# A nanobody against an AA1-like domain-containing protein

The binder covers a largely hydrophobic patch of strands and adjoining loops on its target, an AA1-like domain-containing protein from Hyphomicrobiales. All structures and outcomes here come from computational prediction, and binding has not been measured.

Target sequence: MKLIASLLASTPLAAMPSLSVHAECRFSPFSFFPDRNDSVRVEVATDTNSFCDNSFREGPGYKFTKISVVSAPPHGIIATLGPMHYAYHALPNFKGTDQYTLKACAVVQGRHGCSTLTYVVTVQ

Starting nanobody: QVQLQESGGGLVQAGGSLRLSCAASGRTSGLLAMGWFRQAPGKEREFVATITWLFPGTYYTDSVKGRFTISRDNAKNTVYLQMNSLKPDDTAVYYCAADDYNAFDLYDDEDYSYWGQGTQVTVSS

Computed backbone of the complex, before any changes:
């Protein structure tokens, strides 16, 4: 009976509009293994109005220790915000391809290592 | 290049407030971030807060979140640090810092290219 009242009070279409304006930065799915010192490529789609922030996830026995910028983006800004958070923004009025590379270091089950993550950014 | 001029430091009782200012002059159109670091006697210089130029973003060290607010006056090329609910542990020399490189760690003082001379903040118990 409460579900009927909820359906009458809300519509699915009213919950959807204009949220796409706020979700203009997307990362391809990726995983990486710092304890293997692996290298991965990440694809990012964004525009000049979007702030592309991301955080790595930790777990039991899995702690990030540092992010370093290995290669700066020629057409954007990359900033790190501690050991597991970072943000990218394209320079004003840029459209095209940009790229930056991060080194993410972690302790995984007592083993130290760093992954190299290359972000290829399409700015529309 | 870029010169930074701080003001607003002083002596205040615990629980009080201060507002720091940092005015940037020179070639400011290339600046990407401005922020505050602090150094207490016998301690390493530590990150406090930063604001960026290209996108709305303010960033704080955990110990000041909810008490300190960084803001910017675009017309004056000036950033402010409003410090509320001050504690004796906030006693330090506060430095304004700025950067024009497009790759940096917001929390790492070695990544900021321009520095002010510092202003003393003393919080008495």
């Amino acid at each position: 009976m409460k579900l009927i009242a909820s359906l009458l009070a809300s519509t699915p279409l009213a919950a959807m509009p204009s949220l796409s304006v706020h979700a203009e930065c997307r990362f391809s799915p990726f995983s990486f293994f710092p304890d293997r010192n692996d290298s991965v490529r990440v694809e990012v789609a964004t525009d000049t109005n979007s702030f592309c922030d991301n955080s790595f996830r930790e777990g039991p026995g899995y702690k990030f220790t540092k992010i370093s910028v290995v290669s700066a983006p020629p057409h954007g800004i990359i900033a790190t915000l501690g050991p597991m958070h970072y943000a990218y923004h394209a320079l004003p009025n840029f459209k095209g391809t940009d790229q930056y590379t991060l080194k993410a270091c972690a302790v995984v089950q007592g083993r130290h290592g760093c992954s190299t993550l290359t972000y290829v950014v399409t700015v529309q | 290049q870029v010169q930074l001029q701080e003001s607003g430091g002083g002596l205040v009782q615990a629980g009080g407030s201060l507002r720091l200012s940092c005015a940037a002059s020179g070639r400011t159109s290339g600046l990407l971030a401005m922020g505050w670091f602090r150094q207490a006697p016998g301690k390493e210089r530590e990150f406090v807060a930063t604001i960026t130029w290209l996108f709305p973003g303010t960033y704080y060290t955990d110990s000041v979140k909810g008490r300190f607010t960084i803001s910017r006056d675009n017309a004056k090329n000036t950033v402010y640090l409003q410090m509320n609910s001050l504690k004796p542990d906030d006693t330090a020399v506060y430095y304004c810092a700025a950067d024009d490189y497009n790759a940096f760690d917001l929390y790492d003082d070695e990544d900021y290219s321009y520095w002010g001379q510092g202003t003393q903040v003393t919080v008495s118990s």

Numbering is sequential along each chain, with no antibody scheme. The binder's CDR3 pairs backbone to backbone with target Ile78 and Thr80, while CDR2 lies against target Phe51, Ile77, Leu81, His89 and Pro92. Each trial edits the baseline, the best design so far.

## The strand edge and the aromatic patch

Trial 1 changes Leu32 to Gln, Asn102 to Trp and Asp105 to Asn. Predicted affinity decreases sharply. In the baseline, Leu32 rests on target Ile77, and Asn102 hydrogen-bonds to the backbone of target Pro73 and Gly76. The variant cannot be placed reliably, so its contacts are unknown, but Trp may be too bulky for this polar niche.

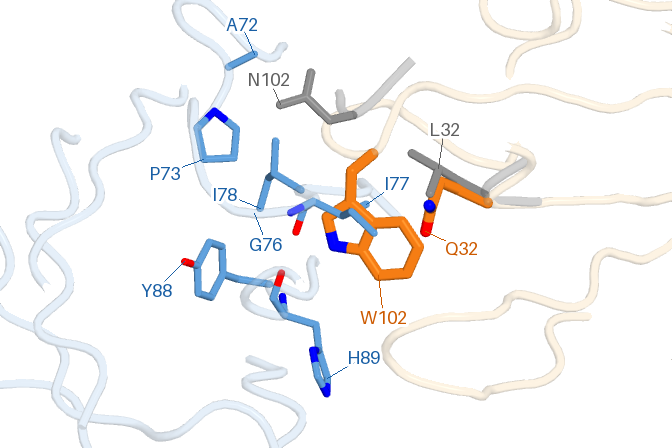
Asn102 to Trp and Leu32 to Gln, overlaid on the earlier pose near target Pro73, Gly76 and Ile77, with old side chains gray, new ones orange and target residues blue. Only one of the repeated predictions is pictured each time, with dashes for its possible hydrogen bonds; the text goes by what most predictions agree on, which may be fewer bonds.

Trial 2 changes Gly30 to Ser, Phe55 to Trp and Leu106 to Val. The variant comes out far ahead in the prediction and becomes the baseline. Trp55 keeps target Phe51 and His89 and also reaches Ile77 and Ala79. Val106 gives up target Ala79 but holds Leu81, and Ser30 makes no lasting contact. Broader hydrophobic coverage may help, though no edit is isolated.

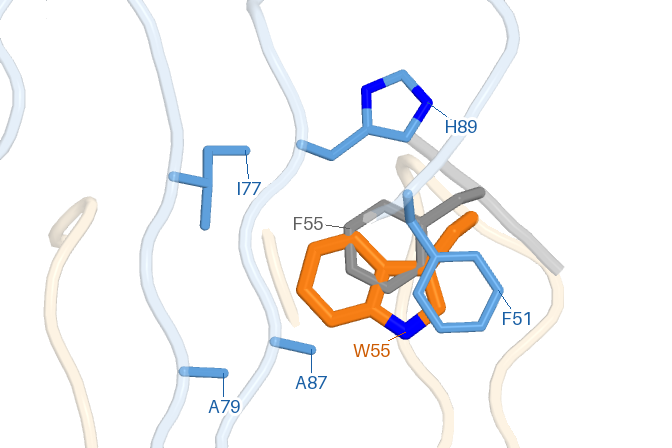
Phe55 to Trp beside target Phe51, Ile77, Ala79 and His89.

In trial 3, Leu54 to Glu and Asn102 to Thr are expected to reduce affinity greatly. Glu54 retains target Pro92 but loses Ile77 and His89, bringing charge to a hydrophobic surface. Thr102 preserves the backbone pairing with target Ile78 but, probably for lack of reach, misses the bonds to Pro73 and Gly76.

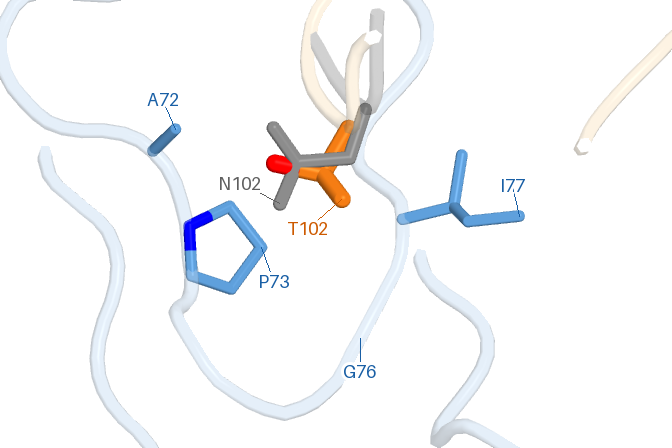
Asn102 to Thr near target Pro73, Gly76 and Ile77.

Trial 4 combines Trp55 to Val, Asn102 to Phe and Asp105 to Asn. By the model, this variant is much less likely to bind. No dependable pose emerges. Val is probably too small to cover the patch under Trp55, and Phe cannot supply the side-chain hydrogen bonds of Asn102.

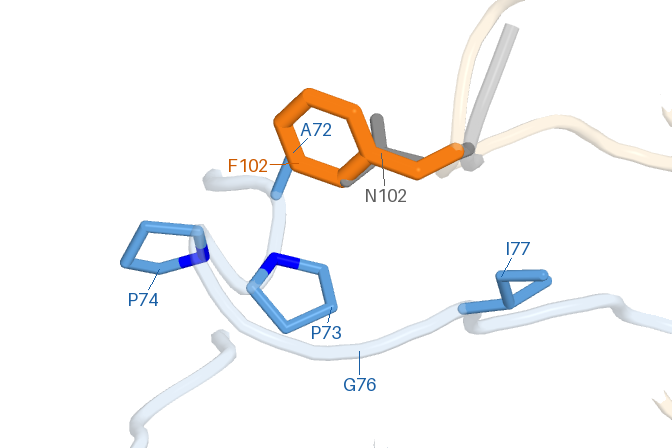
Asn102 to Phe near target Pro73, Gly76 and Ile77.

## CDR2 around target Phe51 and His89

Trial 5 introduces Thr52 to Leu and Gly57 to Arg. The pair is predicted to boost binding strongly and is carried forward. Neither position previously held the target. Both now lie against target Phe51, and Arg57 forms a salt bridge with target Asp53. Trp55 also gains hydrogen bonds to target His89 and Ala90, although Leu54 loses some packing. Arg plausibly suits this spot because it combines a nonpolar stem with a charged tip.

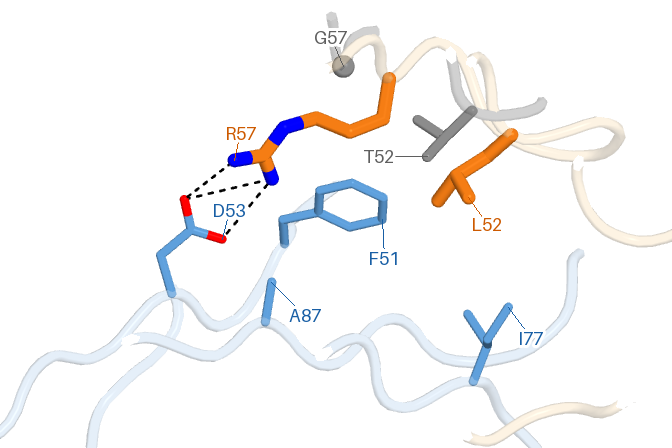
Gly57 to Arg and Thr52 to Leu beside target Phe51 and Asp53.

With Arg57 to Leu, Tyr59 to Ile and Asp105 to His in trial 6, predicted affinity decreases steeply. Leu57 trades target Phe51 and the salt bridge for Leu81, which Ile59 still touches. Leu52 also leaves target Phe51, and Trp55 loses its hydrogen bonds. His105 adds contacts with target Ser68, Val69 and Thr80, apparently too little to compensate.

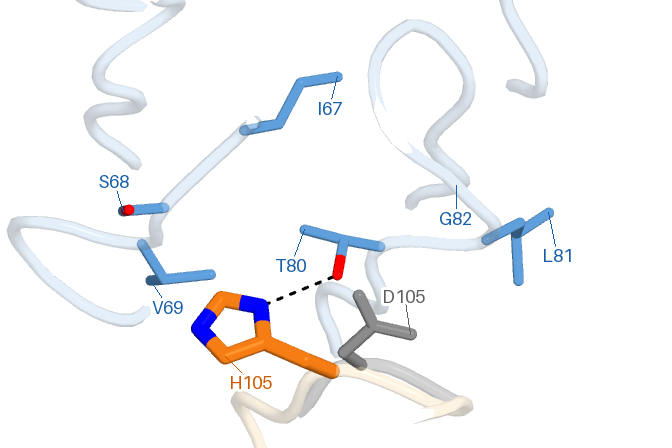
Asp105 to His near target Ser68, Val69 and Thr80.

Trial 7 changes Trp55 to Phe and Asp105 to Asn. Predicted affinity is essentially unchanged, and the baseline stays. Phe55 loses the hydrogen bonds and target Leu91 but still covers Phe51, Ile77, His89 and Pro92. Asn105, like Asp, only grazes the target. Aromatic packing seems to matter more than hydrogen bonding at position 55.

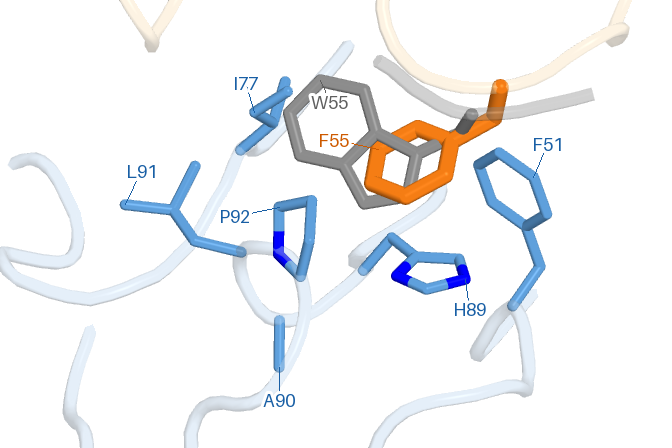
Trp55 to Phe among target Phe51, Ile77, His89 and Pro92.

Trial 8 pairs Trp55 to Phe with Asp111 to Ser. It comes out level in the prediction and is not kept. Phe55 sits as in trial 7, and neither residue at position 111 engages the target, again suggesting that either ring serves.

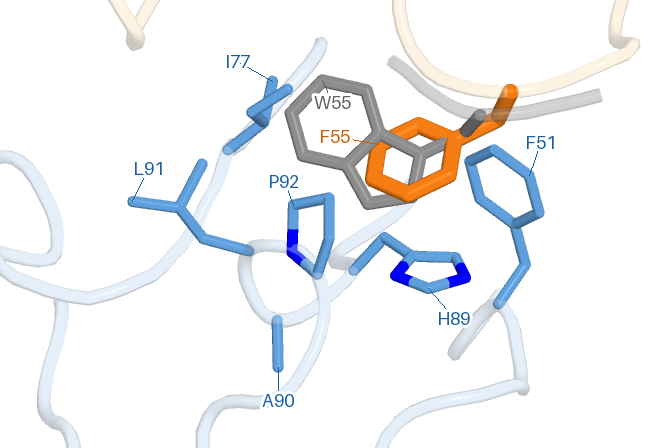
Trp55 to Phe near target Phe51, His89 and Leu91.

## CDR3 and its CDR2 neighbors

In trial 9, Asp99 to Thr and Tyr101 to Asn are expected to enhance affinity, and both join the baseline. Tyr101 only brushed target Ala72, and neither new residue makes steady contact. Asp105 settles against target Thr80, while Trp55 loses its bond to Ala90. These contacts do not readily explain the gain, which may reflect the shape of CDR3.

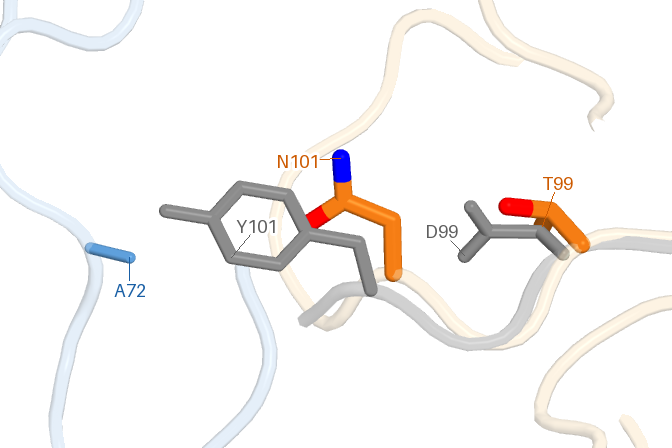
Tyr101 to Asn and Asp99 to Thr, with target Ala72.

Trial 10 changes Tyr59 to Ser, Phe104 to Ser and Asp105 to His. The variant falls far behind in the prediction. Ser59 replaces packing on target Leu81 with a hydrogen bond to its backbone, and Ser104 keeps the strand pairing. His105 exchanges bonds to target Thr80 and Gly82 for one to Val69. The pose moves and Leu52 leaves target Phe51, perhaps because the missing rings supported both loops.

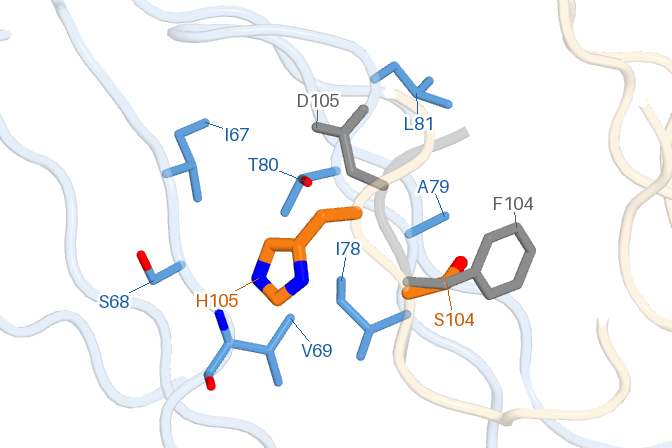
Asp105 to His and Phe104 to Ser near target Val69, Ile78 and Thr80.

Trial 11, Trp55 to Arg with Phe104 to Leu, is predicted to diminish binding. Arg55 hydrogen-bonds to target Asn49 but abandons Ile77 and Pro92. Leu104 maintains the backbone pairing, while Asp105 loses target Thr80 and Gly82. The new polar bonds seem a poor substitute for a broad ring.

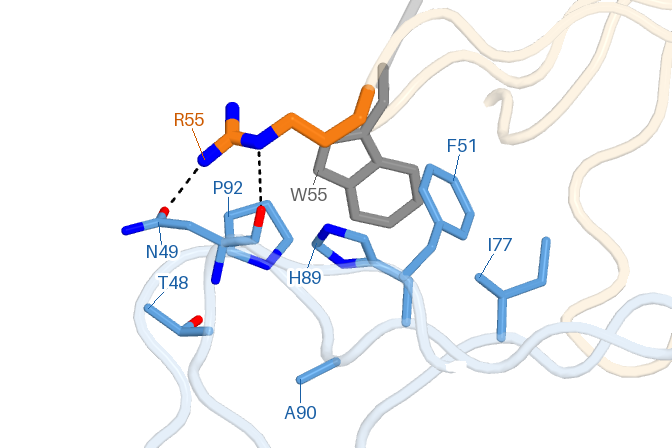
Trp55 to Arg near target Asn49, Phe51 and His89.

Trial 12 changes Arg57 to Ile and Val106 to Ile. Predicted affinity decreases. Ile106 adds packing on target Ala79, but Ile57 holds neither Phe51 nor Asp53, and Trp55 slips off Phe51 too. Losing Arg57 is the likelier cause.

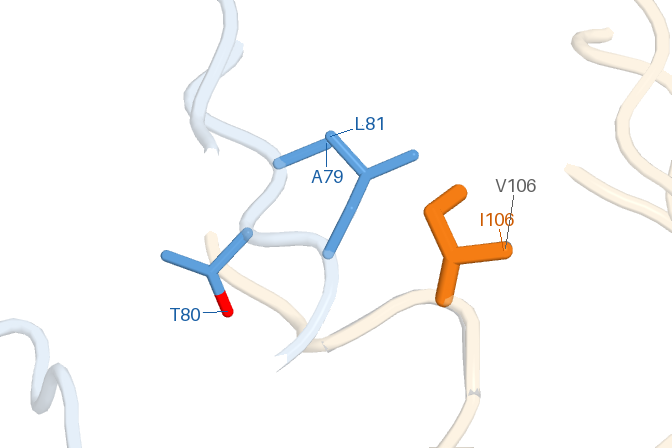
Val106 to Ile beside target Ala79, Thr80 and Leu81.

## The loop at target Leu81 and Gly82

Asp105 to Ser and Tyr107 to Ile, in trial 13, leave predicted binding about the same and are not adopted. Ser105 loses the hydrogen bonds to target Thr80 and Gly82. Ile107 only skims target Leu81 and Gly82, where Tyr packed, and Tyr59 also leaves Leu81. These contacts therefore appear dispensable.

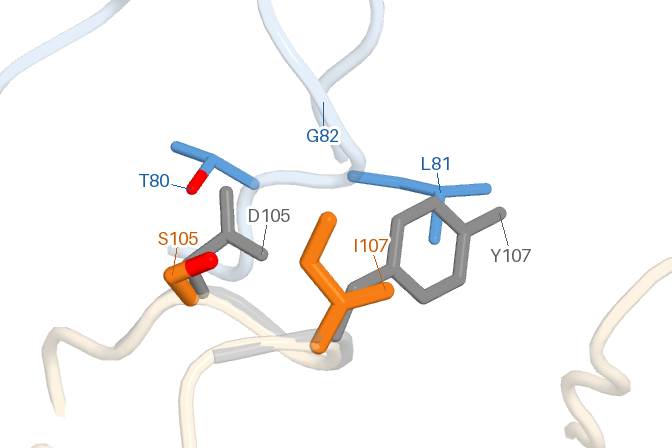
Asp105 to Ser and Tyr107 to Ile near target Thr80, Leu81 and Gly82.

Trial 14 changes Arg57 to Ser, Asp105 to Leu and Val106 to Ser. The model rates this variant far less likely to bind. Ser57 touches target Phe51 but cannot form the salt bridge, and Leu105 makes only glancing contact. Ser106 swaps packing on target Leu81 for another hydrogen bond to Thr80. The pose shifts, possibly because charged and hydrophobic anchors go together.

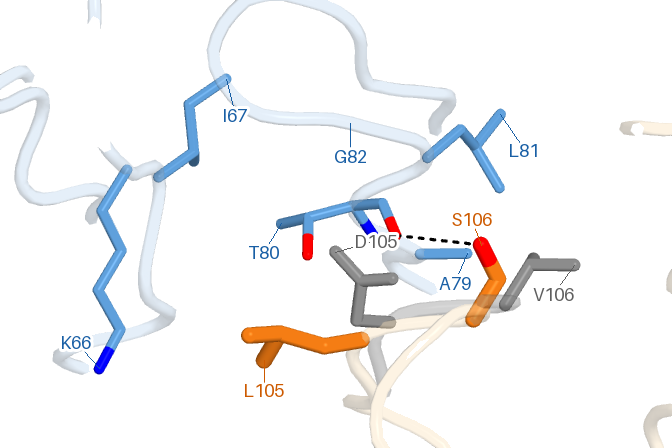
Asp105 to Leu and Val106 to Ser near target Ile67, Thr80 and Leu81.

Trial 15 brings Arg57 to Lys, Asp105 to Val and Tyr107 to Leu. A large reduction in affinity is expected. Lys57 preserves contact with target Phe51 and the salt bridge to Asp53. Val105 loses its hydrogen bonds, and Leu107 keeps target Leu81 but not Gly82. Similar losses were tolerated in trial 13, so the contacts leave this drop largely unexplained.

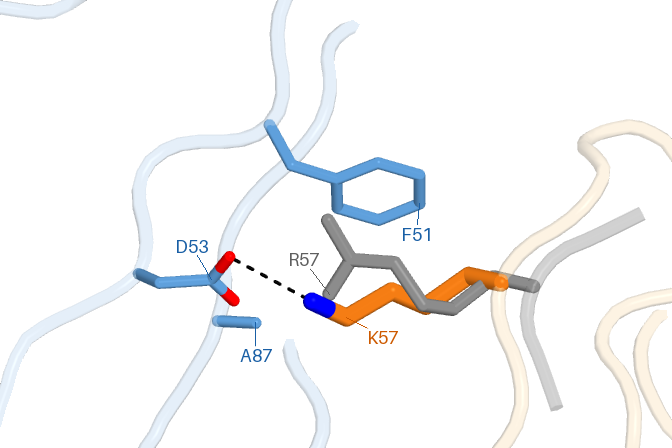
Arg57 to Lys beside target Phe51 and Asp53.

In trial 16, Phe104 to Tyr and Tyr107 to Glu come out behind in the prediction. Tyr104 retains the strand pairing and adds target Ala79. Glu107 loses target Gly82, Tyr59 leaves Leu81, and Asp105 releases Thr80. A negative charge against hydrophobic target Leu81 may be unfavorable.

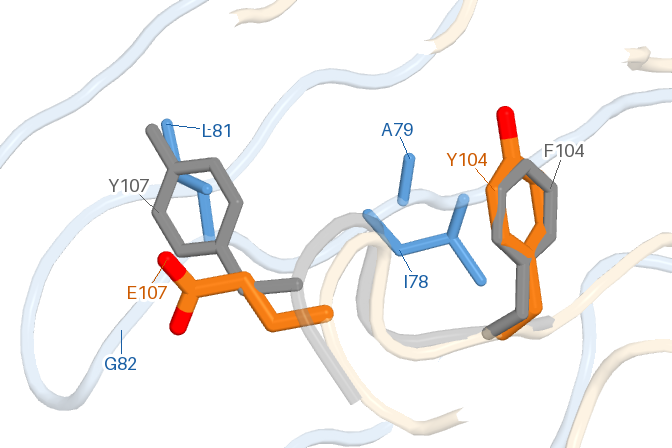
Phe104 to Tyr and Tyr107 to Glu near target Ala79, Leu81 and Gly82.

## What the target wants

The best design is that of trial 9, which also carries the edits of trials 2 and 5. It has a confidently modelled interface and comes out far ahead of the start in predicted binding.

Final sequence: QVQLQESGGGLVQAGGSLRLSCAASGRTSSLLAMGWFRQAPGKEREFVATILWLWPRTYYTDSVKGRFTISRDNAKNTVYLQMNSLKPDDTAVYYCAATDNNAFDVYDDEDYSYWGQGTQVTVSS

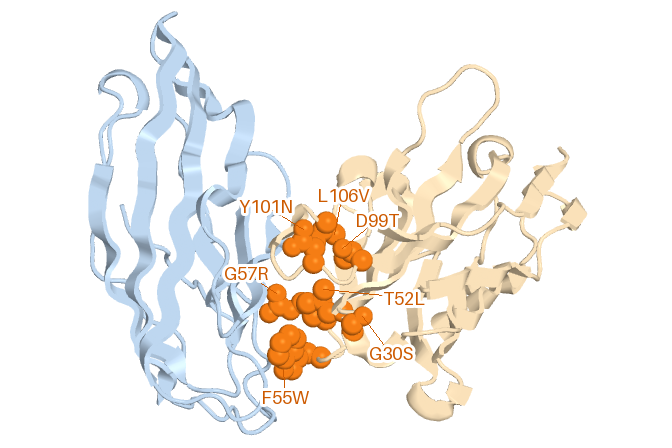
The final complex, with the target pale blue, the binder pale orange and side chains that differ from the start as orange spheres.

The predictions favor a CDR3 whose backbone at positions 102, 104 and 106 pairs with target Ile78 and Thr80. They favor Asn102 for bonding to the target backbone at Pro73 and Gly76, Phe at 104, and a hydrophobic residue at 106 against target Leu81. In CDR2, they favor Trp or Phe at 55, Leu at 52 and 54, Tyr at 59, and Arg57 spanning target Phe51 and Asp53. Position 105 appears to tolerate small polar residues.

Because edits always come in groups, individual preferences remain inferences. The predictions argue against replacing Asn102 or Arg57, removing the ring at 55, or placing Glu at 54 or 107. Extra hydrogen bonds do not appear to repay lost hydrophobic packing on this surface.